A histidine on one helix of N-glycosidase R617, from Acanthamoeba polyphaga mimivirus, offers a hydrogen-bonding partner amid leucines and a phenylalanine. This patch is where a 124-residue nanobody is modelled to bind. All structures and effects described here come from computer prediction, not from measurement.

Target sequence: METDKYVFFHGANKNQAGVHIFSQWFPVNFKEYLNGEEFAEYVSAEQYMMAHKALLFGDMFHFKKIMECSKQCKIKYLGRRVRNFNPTIWDKHKFDIVTEGNRLKFSQNPDLMKRLLETGNKTIVEASPSDKIWGIGLTAQQAVNIPENKWPGKNLLGKVLMKIREENQQ

Starting nanobody: ELQLVESGGGLVQAGGSLTVSCAASGRTSSIYRMGWSRQAPGKERELVAGITFDGRTNYADSVKGRFTISRDNAKNTLYLQMNSLKPEDTAMYYCAASRIRYDGGTIRIDYDYWGQGTQVTVSG

Computed backbone of the complex, before any changes:
């Protein structure tokens, strides 16, 4: 759903005027390089996020399992099982991790970057009724009837996407 | 704190074989890769072999086909099997390890942990 002020998206499976590409679960390939050498290739922004969660906590076992997997629900399941998880440390790094994963996703896929830039100056919103951290905790239909300052979720994924959009505008 | 202790160095005749070991202790579950470097008298330190947490290996050209790196993750021990040894292989052999480190949402995997070394001397 797109309004004059907002671009609402939720999930990777629907053609929502091309906004399904904003989902962490959207299938897309992108590479990460360290010191000029390929470190890893990812199949989604979700895989990047879960892989880096494992790396942050030094869990090389789950890092390997996450990188061997291409199913998004299983990737999320494996991320929940990352050992030595500390929510305070994760909360400190999660925004920057998800930002870098999406930066790689959009910079390496020009059609996706074009669609992101076409959102102009609208507020990008993950309308997930079940996620109050990365989304707003509401469906798009619920959110349009409520002032933005009353939305229960932080919309961190929307903020990541708008940050990347701004970095690429002239 | 991650610690690395080498052992198994010694004197060996040219053409002989030797295995050096490196015991890792402390926060070993976060090791991304381990490797062996060597330093001969009057020369700079040279990385000769590396192995990632998932078993991918690399070797310097000077040791390819003669040296084999391996890692026993259950014992947290790194090995270097050295065959067909030459006098130019004489060096102090150092164990090294990389952990993942974060810097503003990006990662670093530099070799930051080093052992004190074990001497390998090849005579003849």
């Amino acid at each position: 759903m797109e309004t004059d002020k907002y671009v609402f998206f939720h999930g990777a499976n629907k053609n929502q005027a091309g906004v399904h590409i904003f989902s962490q679960w959207f299938p897309v390939n992108f590479k990460e390089y360290l010191n000029g050498e390929e470190f890893a290739e990812y199949v989604s922004a979700e895989q990047y996020m879960m892989a880096h969660k494992a790396l942050l906590f030094g869990d090389m076992f789950h890092f390997k399992k996450i990188m061997e997997c291409s199913k998004q629900c299983k990737i999320k399941y494996l991320g929940r099982r990352v050992r030595n998880f500390n929510p305070t440390i994760w909360d400190k790094h999660k925004f920057d991790i998800v930002t870098e994963g999406n930066r790689l996703k959009f910079s390496q896929n020009p059609d996706l970057m074009k669609r992101l830039l076409e959102t102009g100056n609208k507020t990008i919103v993950e309308a997930s009724p079940s996620d109050k951290i990365w989304g707003i905790g509401l469906t798009a239909q619920q959110a349009v009837n409520i002032p933005e300052n009353k939305w229960p979720g932080k919309n961190l994924l929307g903020k990541v996407l708008m940050k990347i959009r701004e970095e690429n505008q002239q | 704190e991650l610690q690395l202790v080498e052992s198994g160095g010694g004197l060996v005749q040219a053409g002989g074989s030797l295995t050096v070991s490196c015991a890792a202790s402390g926060r070993t579950s976060s090791i991304y890769r381990m490797g062996w470097s060597r330093q001969a008298p009057g020369k700079e330190r040279e990385l000769v072999a590396g192995i990632t947490f998932d078993g991918r290996t690399n070797y310097a050209d000077s040791v390819k086909g003669r040296f084999t790196i391996s890692r026993d993750n259950a014992k947290n021990t790194l090995y270097l099997q050295m065959n067909s040894l030459k006098p130019e292989d004489t060096a102090m052999y150092y164990c090294a390890a990389s952990r993942i480190r974060y810097d503003g949402g990006t990662i670093r995997i530099d070799y930051d942990y080093w052992g004190q070394g074990t001497q390998v001397t090849v005579s003849g």

Numbering runs sequentially along each chain, with no antibody scheme. At the start, the binder's CDR3 residue Y102 hydrogen-bonds to that histidine, H52, and rests against target L55, L56 and I97. In CDR1, Y32 meets target F39, while in CDR2, F53 lies on target M60, F63 and K64. Each variant edits the binder and is compared with its parent, the best design so far.

## Variant 1: positions 101, 109 and 110

For R to V at position 101, I to L at 109 and D to E at 110, the model predicts impaired binding. Within CDR3, L109 keeps the contact with target L34, E110 loses a marginal touch on target N35, and position 101 has no steady partner either way. Binder Y102 also loses its hydrogen bond to the target's H52 backbone, a possible cost that cannot be assigned to one edit.

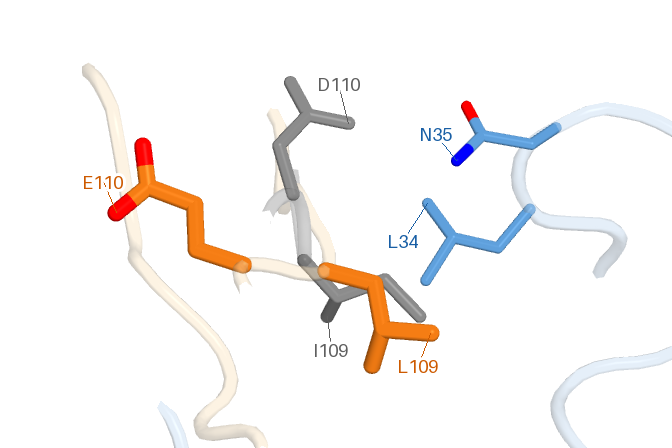
I to L at 109 and D to E at 110, with old side chains gray, new ones orange, and target L34 and N35 blue. Only one of the repeated predictions is pictured each time, with dashes for its possible hydrogen bonds; the text counts only contacts that most of the models share.

## Variant 2: positions 56 and 108

With R to Y at position 56 in CDR2 and R to K at 108 in CDR3, the binder is predicted to hold the target less firmly. Neither position makes steady contact before or after. The harm may be indirect, since binder Y102 stops packing against target H52 and L55.

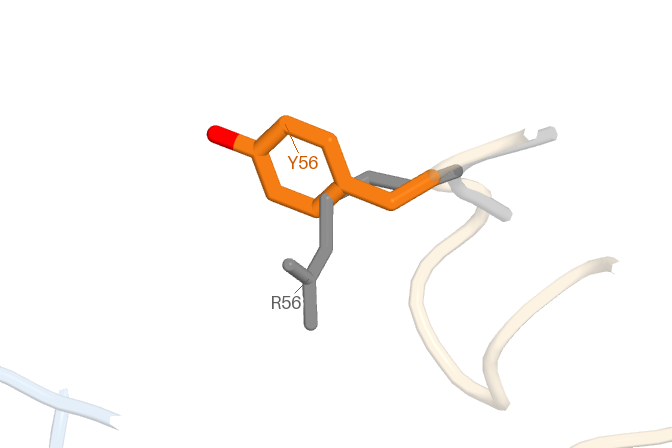
R to Y at 56, with no target residue close enough to draw.

## Variant 3: position 29

The predicted affinity for S to M at position 29 comes out far behind the parent's. This CDR1 serine only grazes target G58 and M60. With methionine, the model cannot place the binder reliably, so contacts offer no explanation.

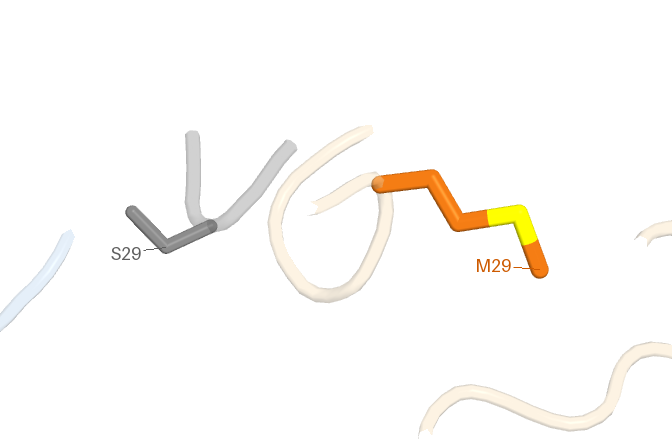
S to M at 29, with the old binder laid onto the new pose and no target residue in range.

## Variant 4: position 107

Modelling I to W at position 107 gives weaker binding. The CDR3 isoleucine nestles against target L34, F39 and H52. Tryptophan hydrogen-bonds to H52 but leaves L34 and F39 for target L55 and L56. Its large ring may crowd binder Y102, which loses its bond to the H52 backbone.

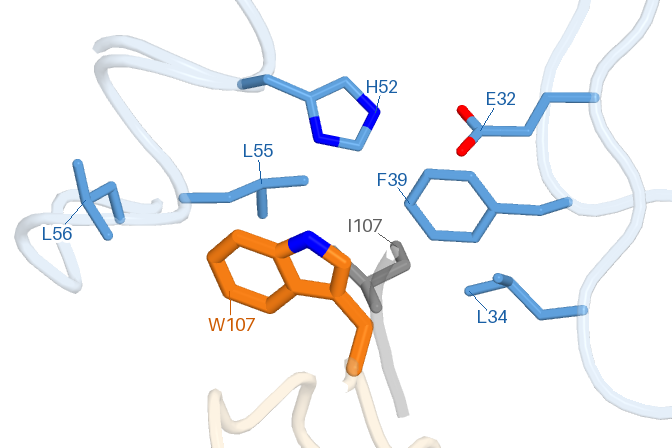
I to W at 107, among target E32, L34, F39, H52, L55 and L56.

## Variant 5: positions 30 and 31

With S to H at position 30 and I to V at 31, both in CDR1, a looser hold is expected. H30 stays against target G58 and adds a hydrogen bond to the target's L56 backbone, while V31 loses a faint contact with target M60. Binder I100 and Y102 both come off target L55, which may outweigh the new bond.

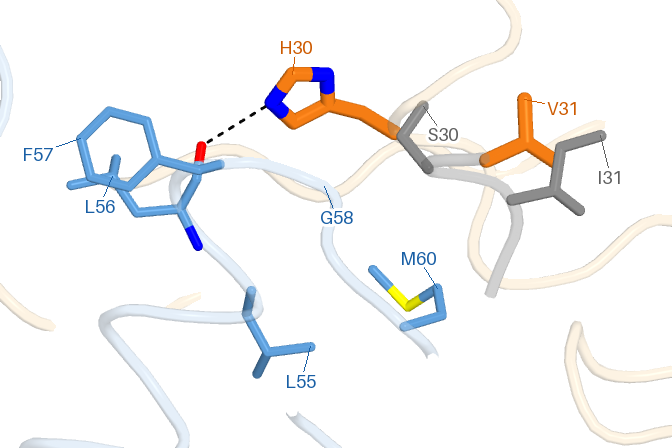
S to H at 30 and I to V at 31, near target L55, L56, F57, G58 and M60.

## Variant 6: position 29

In computed affinity, S to A at position 29 probably falls behind. The binder shifts, and the backbone of A29 hydrogen-bonds to target K64. Binder F53 leaves target M60 and Y102 loses its bond to the target's H52 backbone, so the shift may cost more than it gains.

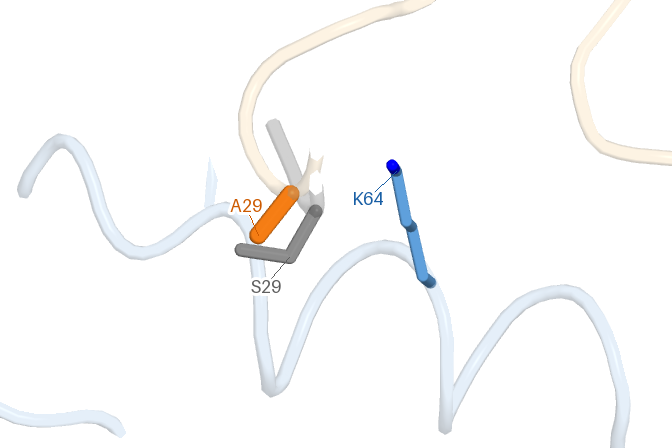
S to A at 29 beside target K64, with the old binder laid onto the new pose.

## Variant 7: positions 98 and 101

For S to A at position 98 and R to V at 101, the model predicts improved binding. Neither CDR3 position touches the target steadily, before or after, so contacts do not explain the gain. An effect on loop shape is possible. Both edits are carried forward.

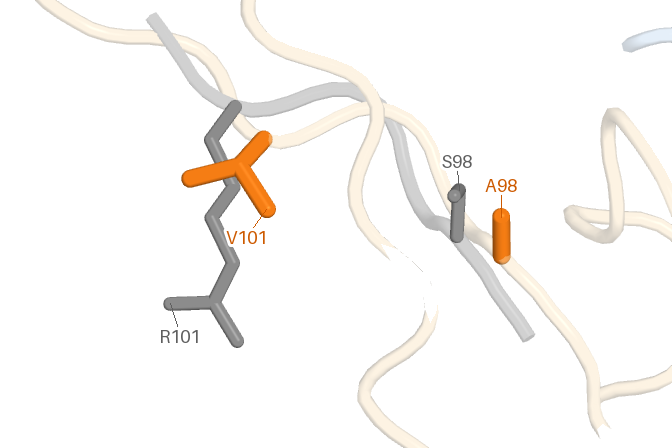
S to A at 98 and R to V at 101, with no target residue close enough to draw.

## Variant 8: positions 29 and 54

With S to A at position 29 and D to A at 54, the modelled hold is far weaker. Position 29 stays at the fringe of the interface. In CDR2, A54 loses the aspartate's contact with target K64, and neighbouring F53 leaves target F63. Alanine may be too short to support this edge, though the two edits' effects cannot be separated.

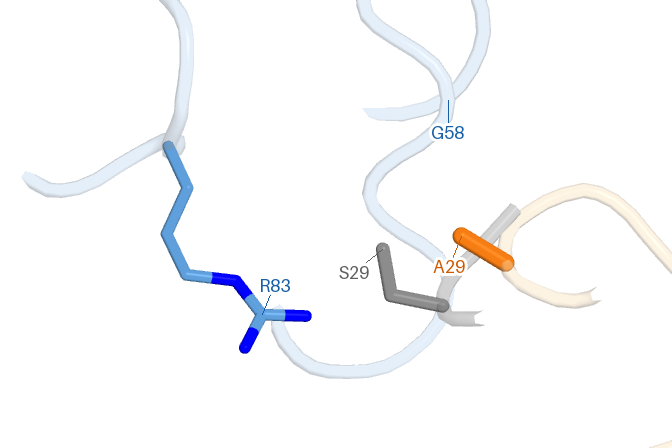
S to A at 29, near target G58 and R83.

## Variant 9: positions 32, 106 and 109

Predicted affinity for Y to V at position 32, T to L at 106 and I to L at 109 comes out ahead. V32 keeps the tyrosine's contacts with target F39 and M60, and position 106 remains without a steady partner. L109 stays on target L34 and trades target F39 for N35, adding a backbone hydrogen bond.

The pose shifts, bringing binder R33 into a salt bridge with target E37 and binder R56 against target E38. The smaller valine may permit this approach to the acidic strand, but no edit is tested alone. All three enter the parent.

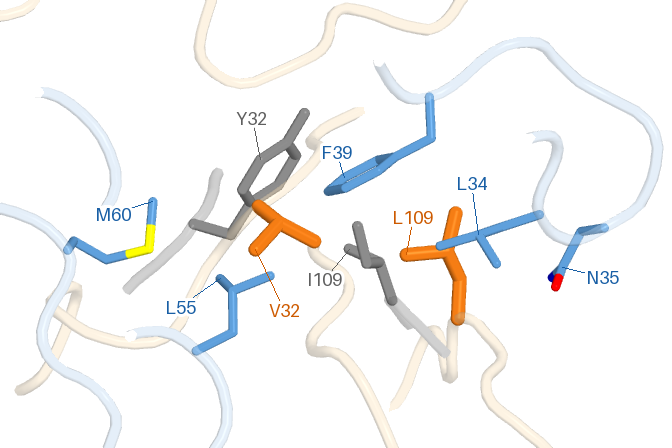
I to L at 109 and Y to V at 32, with target L34, N35, F39, L55 and M60.

## Variant 10: position 56

Modelling R to Y at position 56 gives stronger binding. The parent's arginine forms a salt bridge with target E38 and a hydrogen bond to the target's F39 backbone. Tyrosine instead hydrogen-bonds to E38 and lies along target E38, F39, A40 and E41, suggesting that broad ring contact is worth more here than charge.

Variant 2 includes the same edit, but there position 56 makes no steady contact, so its value appears to depend on the pose. Y56 is kept.

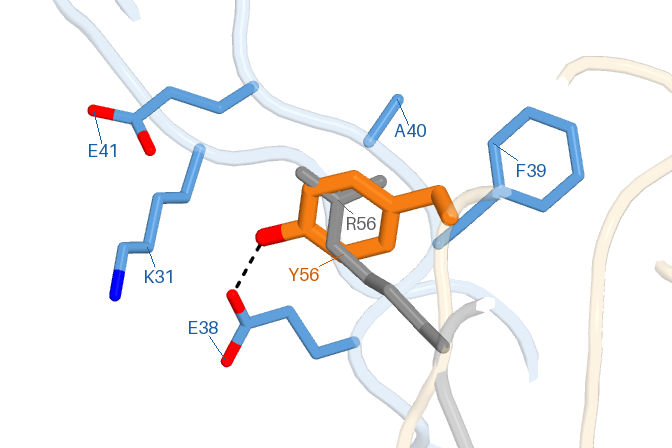
R to Y at 56, with target K31, E38, F39, A40 and E41.

## Variant 11: position 109

With L to P at position 109, the binder is expected to hold far less firmly. Leucine touches target L34 and F39, and its backbone bonds to target N35, whereas the proline variant has no dependable pose. Proline lacks an amide hydrogen and restricts the backbone, either of which could disrupt this arrangement.

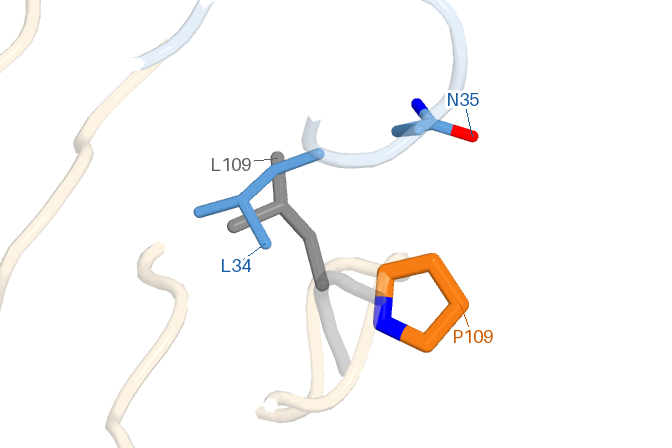
L to P at 109 near target L34 and N35, with the old binder laid onto the new pose.

## Variant 12: positions 32, 54 and 102

Computed affinity for V to Y at position 32, D to Y at 54 and Y to R at 102 comes out about even. The binder docks differently: Y32 retains only target M60, and R102 forms a salt bridge with target E38. Y54 takes over the former site of Y102, bonding to target H52 and touching L55, L56 and I97. This suggests that the patch favors a tyrosine, even from another loop. The parent stays.

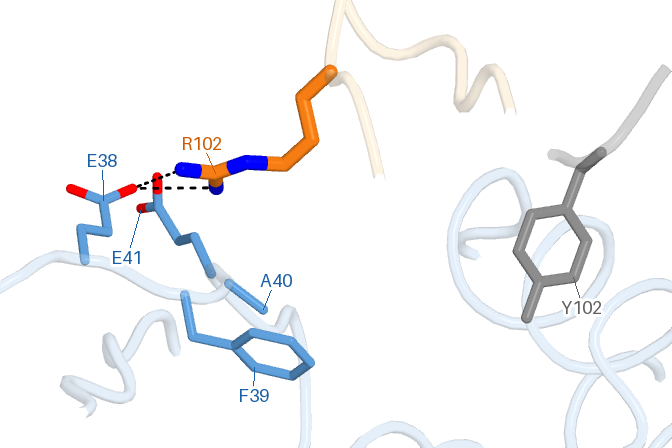
Y to R at 102 near target E38, F39, A40 and E41, with the old binder laid onto the new pose.

## Variant 13: positions 31 and 109

For I to V at position 31 and L to T at 109, the model predicts greatly impaired binding, with no reliable placement. I31 only brushes target M60, while L109 covers target L34 and F39. A small polar threonine plausibly suits that hydrophobic surface poorly, although V31, also present in variant 5, may contribute.

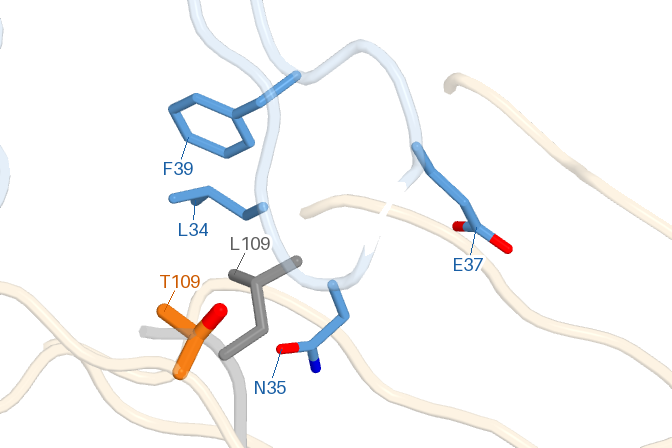
L to T at 109, with target L34, N35, E37 and F39.

## Variant 14: position 33

With R to K at position 33 in CDR1, the predicted hold is about as firm. Lysine preserves both the salt bridge to target E37 and the hydrogen bond to the target's E38 backbone. Either positive side chain seems to serve, and the parent keeps arginine.

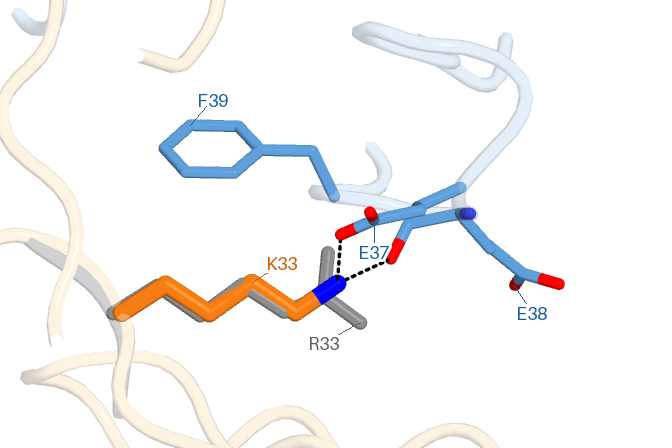
R to K at 33, with target E37, E38 and F39.

## Variant 15: position 110

Modelled affinity for D to E at position 110 comes out slightly ahead. Neither acidic side chain has a steady target partner, so contacts leave this small gain unexplained. The edit, previously bundled into variant 1, is carried forward.

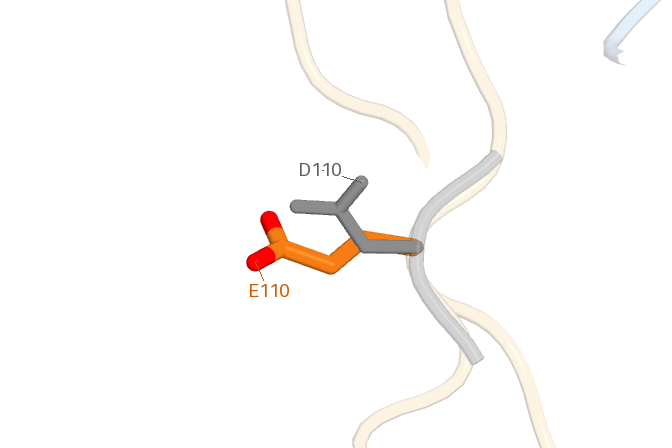
D to E at 110, with no target residue close enough to draw.

## Variant 16: positions 54 and 102

Modelling D to M at position 54 and Y to N at 102 gives far weaker binding. In a shifted pose, M54 leaves target F63 and K64, touching target M67 and E68. N102 bonds to the target's L56 backbone but loses the tyrosine's packing and its bonds to target H52. Unlike in variant 12, no replacement tyrosine is supplied, a likely cause that this pair of edits does not isolate.

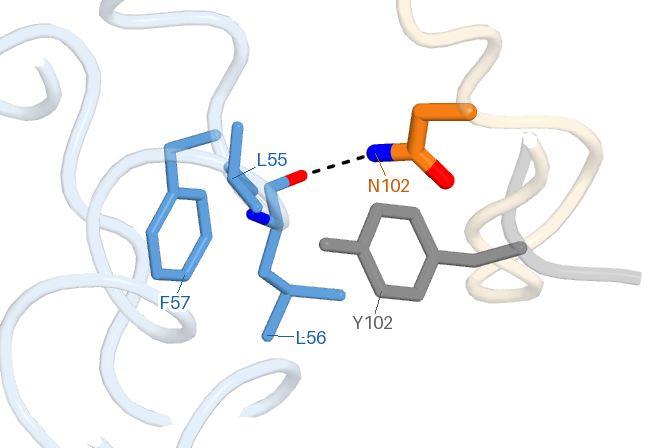
Y to N at 102 near target L55, L56 and F57, with the old binder laid onto the new pose.

## The resulting design

Variant 15 is the best overall, with a confidently modelled interface and far better predicted binding than the start. Its edited residues are V32, Y56, A98, V101, L106, L109 and E110.

Final nanobody: ELQLVESGGGLVQAGGSLTVSCAASGRTSSIVRMGWSRQAPGKERELVAGITFDGYTNYADSVKGRFTISRDNAKNTLYLQMNSLKPEDTAMYYCAAARIVYDGGLIRLEYDYWGQGTQVTVSG

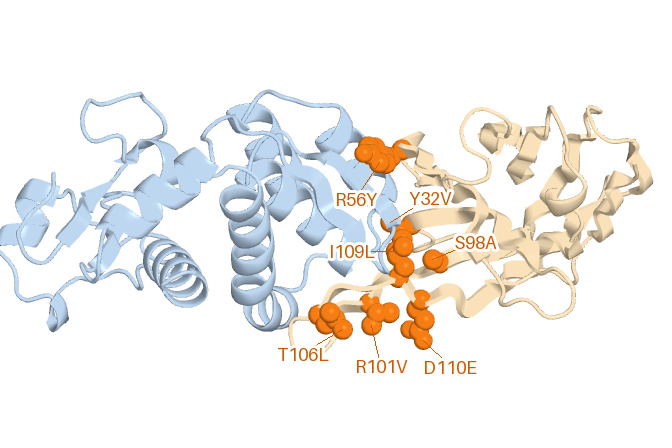
The whole final complex, with the target pale blue, the binder pale orange, and side chains that differ from the start as orange spheres.

## What this target wants

The predictions favor a tyrosine, here binder Y102, that hydrogen-bonds to target H52 and packs against target L55, L56 and I97. Beside it, they favor aliphatic residues at binder positions 107 and 109 over target L34. Along the target strand from E37 to E41, they favor a positive side chain at binder position 33 and, once the pose brings it within reach, tyrosine at 56. Valine suffices at binder position 32, while binder F53 and D54 cover the target helix around K64.

The predictions argue against tryptophan at 107, proline at 109 and replacing binder S29. Combined edits also cast doubt on threonine at 109, alanine at 54, and removing Y102 without another tyrosine to take its place.